A binder at this site faces a mixed chemical problem: on a largely helical surface, it must cover aromatic and aliphatic patches while accommodating the acidic, basic and polar groups between them. The target is a Clostridiaceae protein containing a putative thiamin/hydroxymethyl pyrimidine-binding YkoF domain, and the binder is a nanobody.

Target sequence: MHPVPKAPLTSCEITYFPIDAKNYLEDIDKVLEIIKSYPVTVEIGILSTTIQGSSKEIFGLLQEIYHTMDEENCNFTISVMLSNICGCDP

Starting nanobody: DVQLVESGGGLVQPGGSLRLSCAYSGSIYSLSTMDWYRQAPGKERELVAGIDVFEFDPADSTNYADSVKGRFTISRDSAKNTVYLQMNSLKPEDTAVYYCNANSPRKEGDINYWGQGTQVTVSS

Predicted starting complex, target first:
């Protein structure tokens, strides 16, 4: 497959901030495992994690993160930036 | 996992109406779409209507098979975790078992869930 079809992409920049967590590294690991369970491109950065995929994949993983961590009685703040610009066509 | 329970089927005269319900429960937060399919005896299962179920979608995006446009309406009540199919102006060719279907965009596990179905019969 030499030509790559242009696909609709949603870009997401996410940072998960555990608040008053007993084991905040364990909380962050759970969030990363949720992200990795989706067929998305993930780049873990120093300040944030960048995710690219379909809008259904991105909104799905955001929903799952929120509800999973909330049901585990974790306190958190999530920062999210979403874009429909893929950057693949200058 | 996700459980789906359909209800609301039955026997109705041509031109009548029925409202089908699909209650969903379990690991529902990864669901992206819910659909109604139907299967008449000896025929292939076919898509009837679909709806996006994203929590952050302010408008429910819907789609319909050509054969039901203008007669059927899909909707949801997220507070009750239920999707509805309002079927108006029913015809004998609408006779089928109607199935609820839920989809997840995750890459592993069972990403497509089906209910047991509910019978709709349109006959005089």
């Amino acid at each position: 497959m030499h030509p790559v079809p242009k696909a609709p992409l949603t870009s997401c920049e996410i940072t998960y901030f555990p608040i008053d967590a007993k084991n905040y590294l364990e909380d962050i690991d759970k969030v990363l495992e949720i992200i990795k369970s989706y067929p998305v491109t993930v780049e873990i950065g120093i300040l944030s994690t960048t995710i690219q995929g379909s809008s259904k994949e991105i909104f799905g993983l955001l929903q799952e993160i929120y509800h999973t961590m909330d049901e585990e009685n974790c306190n958190f703040t999530i920062s999210v930036m979403l874009s429909n610009i893929c950057g693949c066509d200058p | 996992d996700v459980q789906l329970v359909e209800s609301g089927g039955g026997l109705v005269q041509p031109g009548g109406s029925l409202r089908l319900s699909c209650a969903y429960s379990g690991s529902i937060y990864s669901l992206s779409t819910m659909d109604w399919y139907r299967q008449a005896p000896g025929k292939e299962r076919e898509l009837v209507a679909g709806i996006d179920v994203f929590e952050f979608d302010p408008a429910d995006s819907t789609n319909y098979a050509d054969s039901v446009k203008g007669r059927f309406t899909i909707s949801r009540d997220s507070a009750k975790n239920t999707v509805y199919l309002q079927m108006n102006s029913l015809k004998p060719e609408d006779t089928a078992v109607y199935y609820c279907n839920a989809n997840s965009p995750r890459k592993e596990g069972d990403i497509n869930y089906w209910g047991q179905g509910t019978q709709v019969t349109v006959s005089s």

All structures and outcomes here are computed, not measured. Each variant is compared with its parent, the best design so far, and its mutations carry forward only if it becomes the new parent. Residues belong to the nanobody unless marked as the target's.

## Variant 1

What does Y29G/S32E/P105Y do to binding?

Result: It is predicted to weaken binding. In CDR1, glycine removes a side chain that lies against target H67 and hydrogen-bonds to target E71. In CDR3, tyrosine adds bulk beside target Y38 and E57. The variant has no reliable pose, so its contacts are unknown.

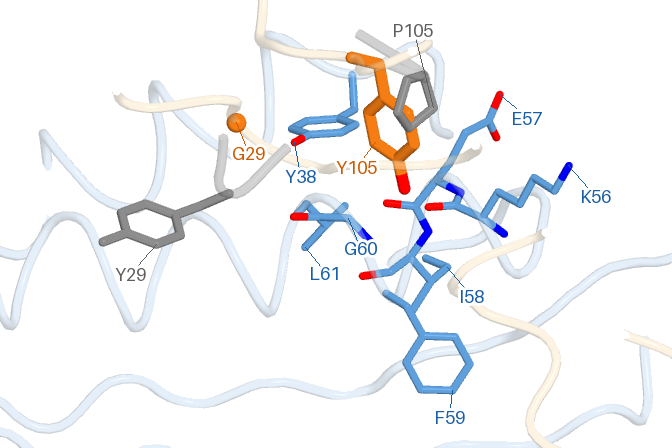
Y29G and P105Y overlaid on the parent's pose, with old side chains gray, new ones orange and target residues, including Y38, K56 and E57, blue. Dashes in these pictures mark polar contacts in a single prediction; the description keeps to bonds found in a majority of the models.

## Variant 2

How does S30M/F56Y/K107F fare?

Result: These mutations are predicted to weaken binding. Phenylalanine cannot reproduce the hydrogen bond from the K107 side chain to the target K36 backbone, and Y56 adds a hydroxyl to a ring that meets target F59. Either could matter, but the new geometry is uncertain.

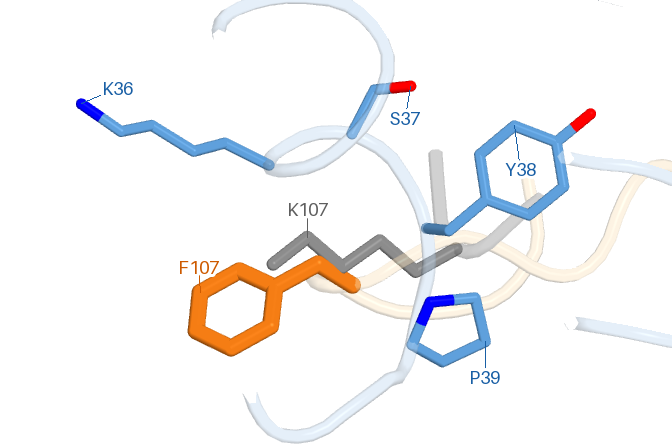
K107F beside target K36, S37, Y38 and P39.

## Variant 3

What happens with Y29T alone?

Result: Threonine is predicted to weaken binding. No dependable pose emerges, but this short side chain probably cannot replace the tyrosine's reach across target H67 to E71.

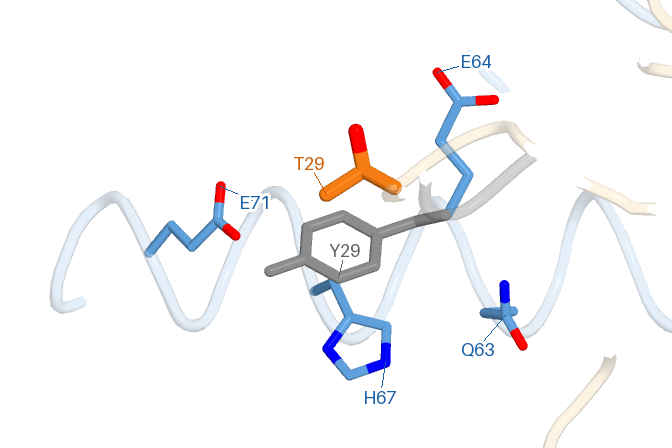
Y29T near target Q63, H67 and E71.

## Variant 4

What follows from S30K/F54L/K107R?

Result: The combination is predicted to strengthen binding and becomes the parent. R107 keeps lysine's contacts and adds hydrogen bonds to the backbone of target Y38 and V40, as suits a guanidinium group with several donors. L54 preserves CDR2's packing against target K56 and F59, while K30 only grazes target E64. Elsewhere, the L31 backbone gains a hydrogen bond to target Q63, and T33 gains one to target K56. No single mutation can take the credit.

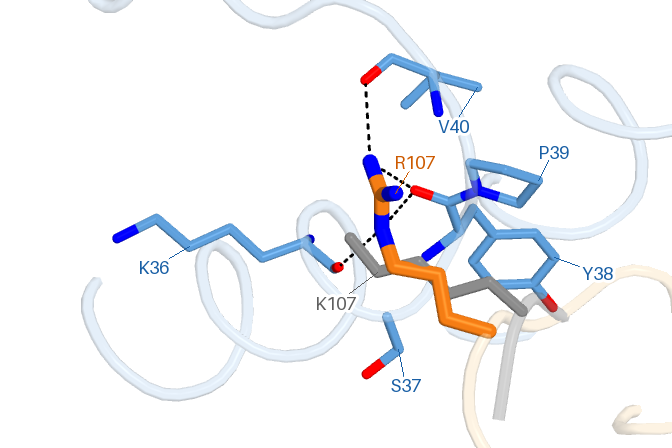
K107R alongside target residues K36 through V40.

## Variant 5

How does Y29N/P105E/R106Y compare with the parent?

Result: It is predicted to weaken binding greatly, leaving no trustworthy pose. Replacing R106 removes the charge that pairs with target E64, while E105 may face repulsion from target E57. The Y29 ring is also lost.

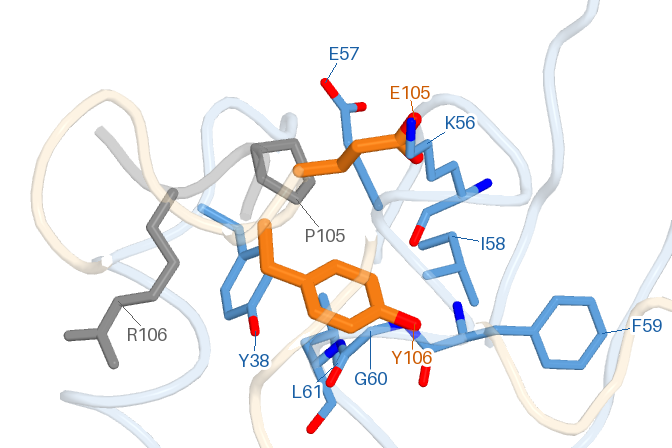
R106Y and P105E overlaid on the parent's pose, with target Y38, K56 and E57.

## Variant 6

What is the effect of S32Y/F56W/P105M?

Result: This set is predicted to weaken binding. All three side chains grow where the parent already touches the target, including its K56, F59 and Y38. Crowding is plausible, though no reliable model confirms it.

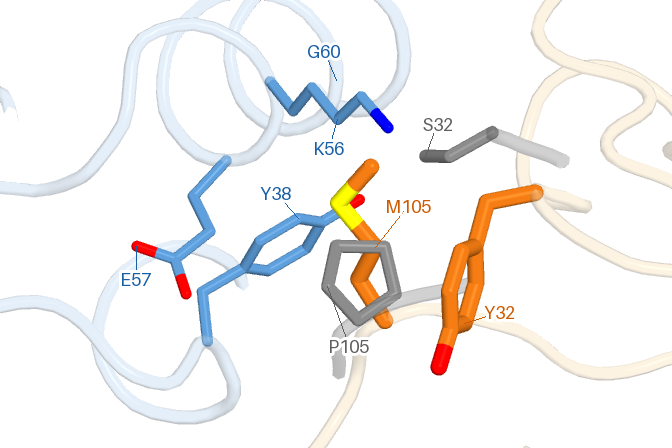
P105M and S32Y near target Y38, K56 and E57.

## Variant 7

Which way does L54T/F56T/R107S shift binding?

Result: The trio is predicted to weaken binding sharply. The pose is unresolved, but two threonines offer less hydrophobic cover around target F59, and serine probably cannot span the target backbone groups that R107 reaches.

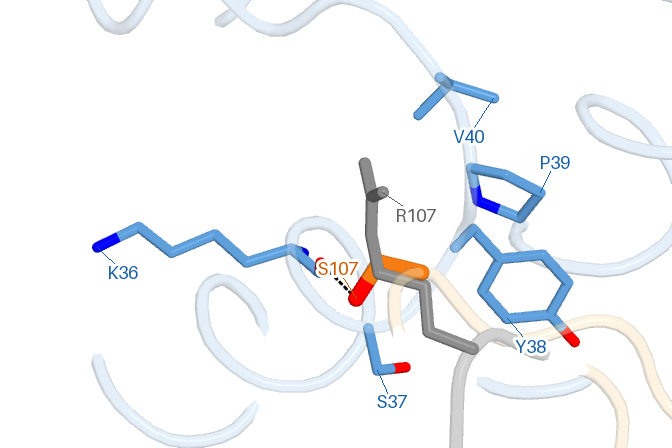
R107S beside target K36, Y38 and V40.

## Variant 8

What does R107L do by itself?

Result: Leucine is predicted to strengthen binding, giving a new parent. Arginine's side-chain hydrogen bonds disappear, while the backbone bond to target S37 and packing against target P39 remain. R106 gains a hydrogen bond to target Y38, and P105 loosens from target Y38 and E57. The contacts do not clearly explain the gain, but they suggest that arginine's extra bonds are dispensable here.

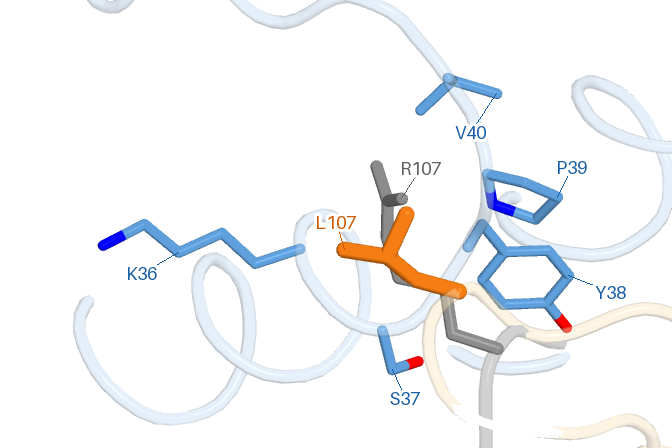
R107L beside target S37, Y38 and P39.

## Variant 9

How does P105I fare alone?

Result: It is predicted to weaken binding greatly. Isoleucine rests against target Y38, K56 and E57, where proline makes only glancing contact with the target. However, K30 loses its packing against target E64, S32 its packing against target K56, and T33 its hydrogen bond to that lysine. In this parent, closer CDR3 contact may come at CDR1's expense.

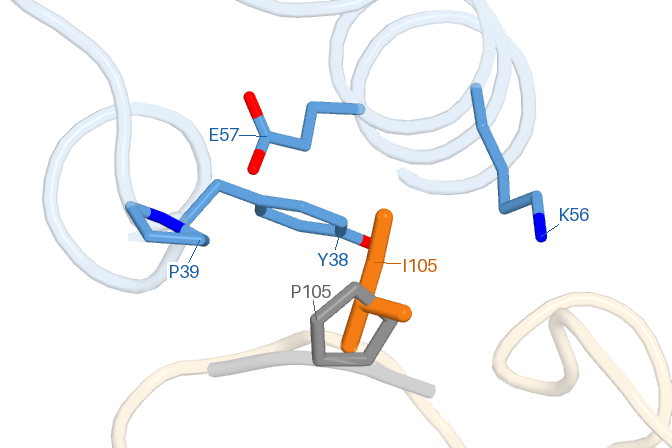
P105I among target Y38, P39, K56 and E57.

## Variant 10

What comes of Y29S/L31I/R106Q?

Result: Together they are predicted to weaken binding markedly. Serine lacks the ring that covers target H67, and neutral glutamine cannot keep the salt bridge to target E64. Without a credible pose, the fate of residue 31's backbone bond to target Q63 is unknown.

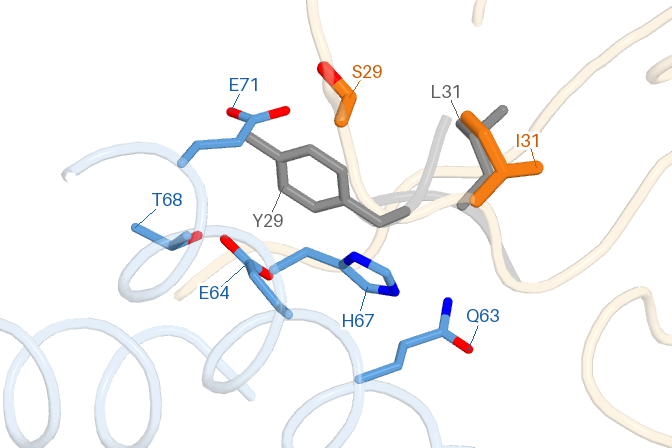
Y29S and L31I overlaid on the parent's pose, with target Q63, H67 and E71.

## Variant 11

Does Y29F/T33R/L107Y help or hurt?

Result: It is predicted to weaken binding substantially, and the complex cannot be modelled with confidence. F29 lacks the hydroxyl that bonds to target E71, R33 may repel target K56, and Y107 adds bulk near target P39.

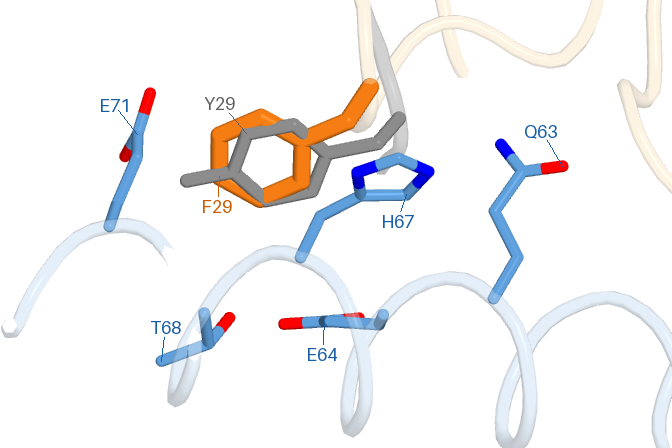
Y29F near target E64, H67 and E71.

## Variant 12

How does binding respond to K30Q/D52Q/L107T?

Result: The mutations are predicted to weaken binding. Q52 loses the salt bridge to target K56, and Q30 only brushes target E64. T107 gains hydrogen bonds to the target backbone but gives up packing against target P39. The new bonds apparently do not offset the losses.

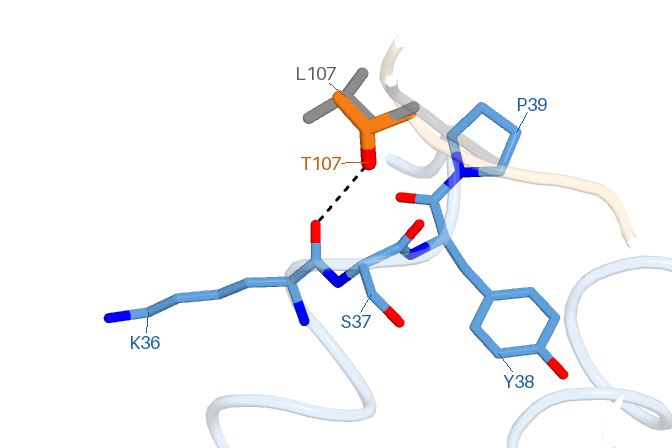
L107T alongside target residues K36 through P39.

## Variant 13

What happens with N103V/P105I/L107R?

Result: This variant is predicted to strengthen binding and becomes the parent. I105 nestles against target Y38, P39, K56 and E57, while R107 restores hydrogen bonds to the backbone of target K36, Y38 and V40. F56 now reaches target Y66, T33 trades its hydrogen bond to target K56 for packing, and R106 loses its bond to target Y38.

Residue 103 makes no lasting target contact before or after. Since P105I alone is unfavorable, its effect seems to depend on V103, R107 or both.

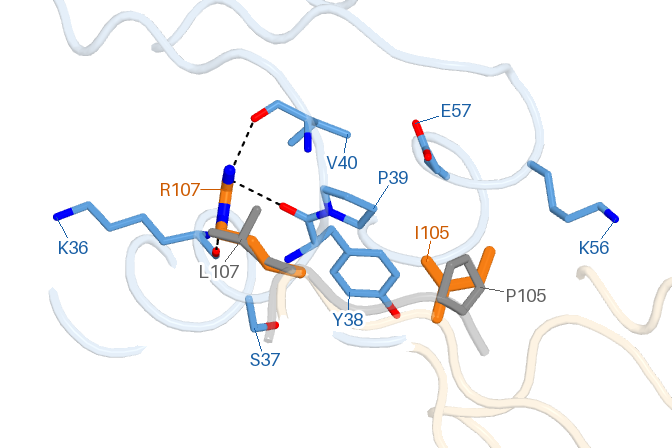
L107R and P105I with target K36 through V40, K56 and E57.

## Variant 14

Where does Y29T/L31N/I105V leave binding?

Result: It is predicted to weaken binding greatly. Both backbone bonds from residues 29 and 31 to target Q63 survive, but T29 loses contact with target E71, and V105 with target K56 and E57. R106 also loosens from target S37 and Y38. Backbone bonds alone appear insufficient.

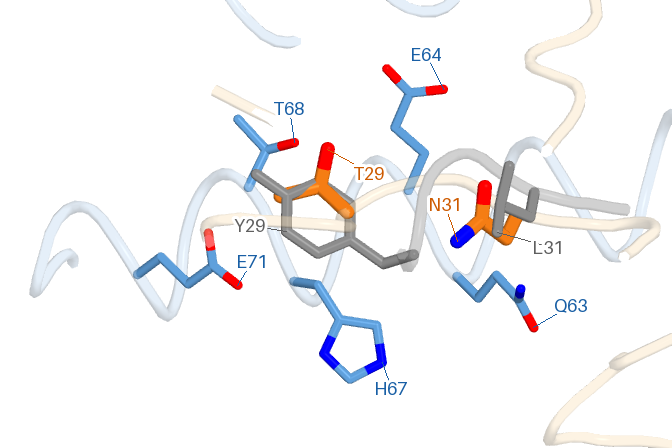
Y29T and L31N near target Q63, H67 and E71.

## Variant 15

What does D52Q/L54N/R106V change?

Result: The set is predicted to weaken binding severely. It removes the charges that pair with target K56 and E64 and makes the side chain beside target F59 polar. All could contribute, though the resulting pose is uncertain.

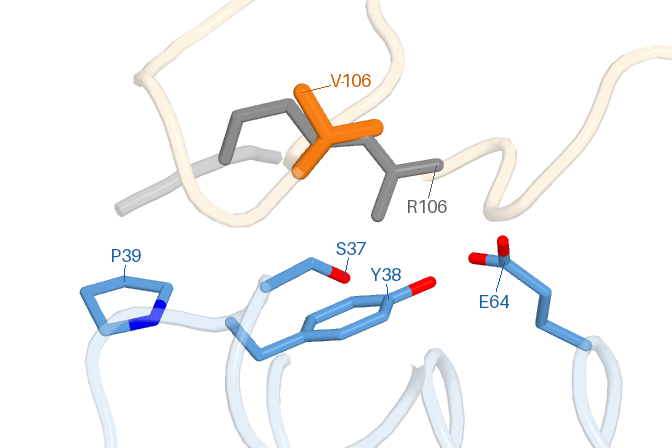
R106V overlaid on the parent's pose, with target S37, Y38 and E64.

## Variant 16

What is the effect of L31K alone?

Result: Lysine is predicted to weaken binding greatly, with no reliable pose. L31 bonds to target Q63 through its backbone, so that contact does not explain the result. The side chain may occupy a space that tolerates charge poorly.

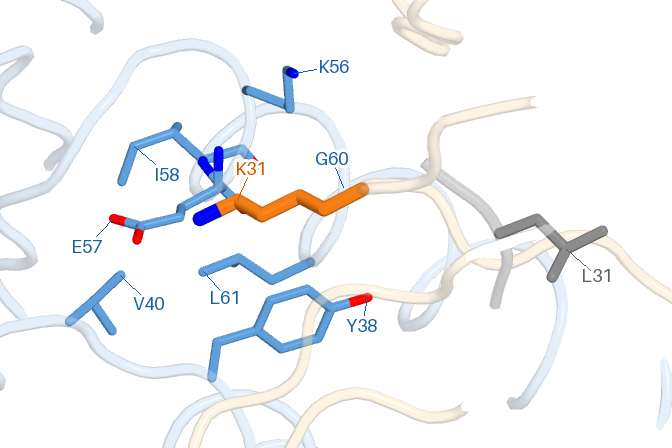
L31K overlaid on the parent's pose, with target Y38, E57, G60 and L61.

## Variant 17

How does Y29A/L31R/L54S fare?

Result: These changes are predicted to weaken binding sharply. Alanine and serine shorten side chains that cover target H67 and F59, and R31 introduces a positive charge as K31 does. The new contacts cannot be assigned.

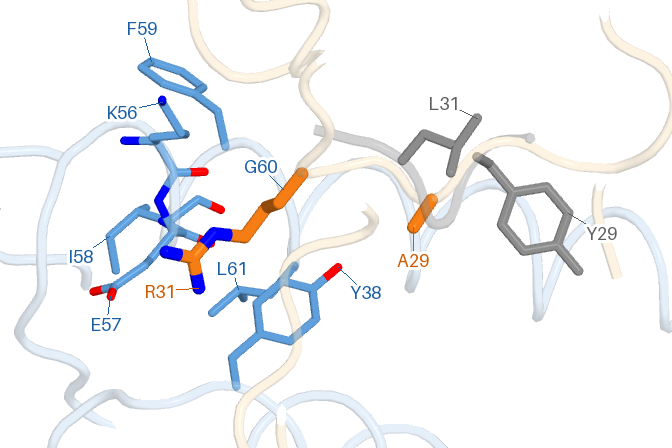
Y29A and L31R overlaid on the parent's pose, with target Y38 and K56 through L61.

## Variant 18

What follows from K30H/E55R/R107F?

Result: The combination is predicted to weaken binding substantially. E55R reverses the charge of a hydrogen-bond partner of target H67, and F107 has no side-chain donors for the target backbone. With no settled pose, these explanations remain tentative.

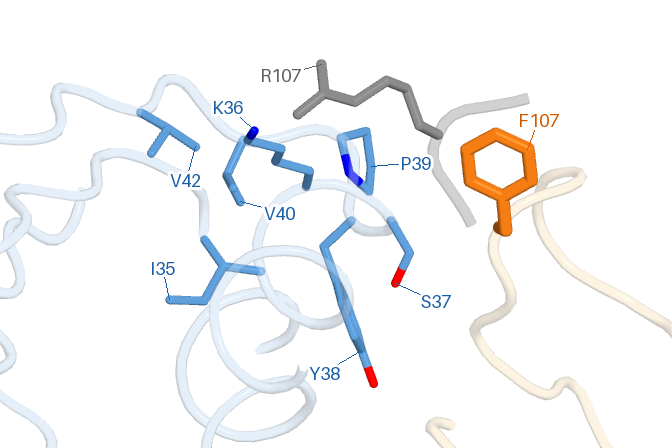
R107F beside target K36, Y38, P39 and V40.

## What the target wants

The best design is variant 13, which carries S30K/F54L/N103V/P105I/K107R relative to the start. Together these mutations are predicted to strengthen binding greatly, and the interface is modelled with moderate confidence.

Final nanobody: DVQLVESGGGLVQPGGSLRLSCAYSGSIYKLSTMDWYRQAPGKERELVAGIDVLEFDPADSTNYADSVKGRFTISRDSAKNTVYLQMNSLKPEDTAVYYCNAVSIRREGDINYWGQGTQVTVSS

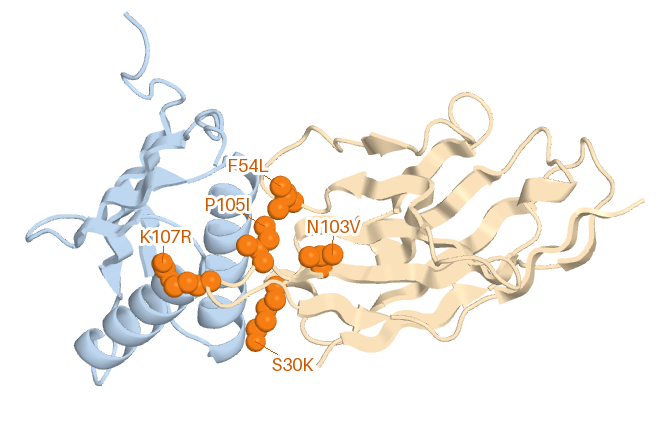
The final complex, with the target pale blue, the nanobody pale orange and side chains that differ from the start as orange spheres.

The predictions favor hydrophobic packing flanked by matched charges. In CDR1, they favor tyrosine at 29 against target H67 and E71, and leucine at 31, with both backbones bonded to target Q63. In CDR2, nonpolar L54 and F56 cover target F59, E55 bonds to target H67, and acidic D52 pairs with target K56. In CDR3, basic R106 pairs with target E64. Support for the CDR2 residues and R106 comes only from contacts and combined mutations.

Position 107 accommodates leucine or arginine, both of which keep the backbone bond to target S37 and packing against target P39. Isoleucine at 105 is favored only in the company of V103 and R107. The predictions disfavor shrinking Y29, placing positive charge at 31, making 54 or 56 small and polar, and removing either salt bridge.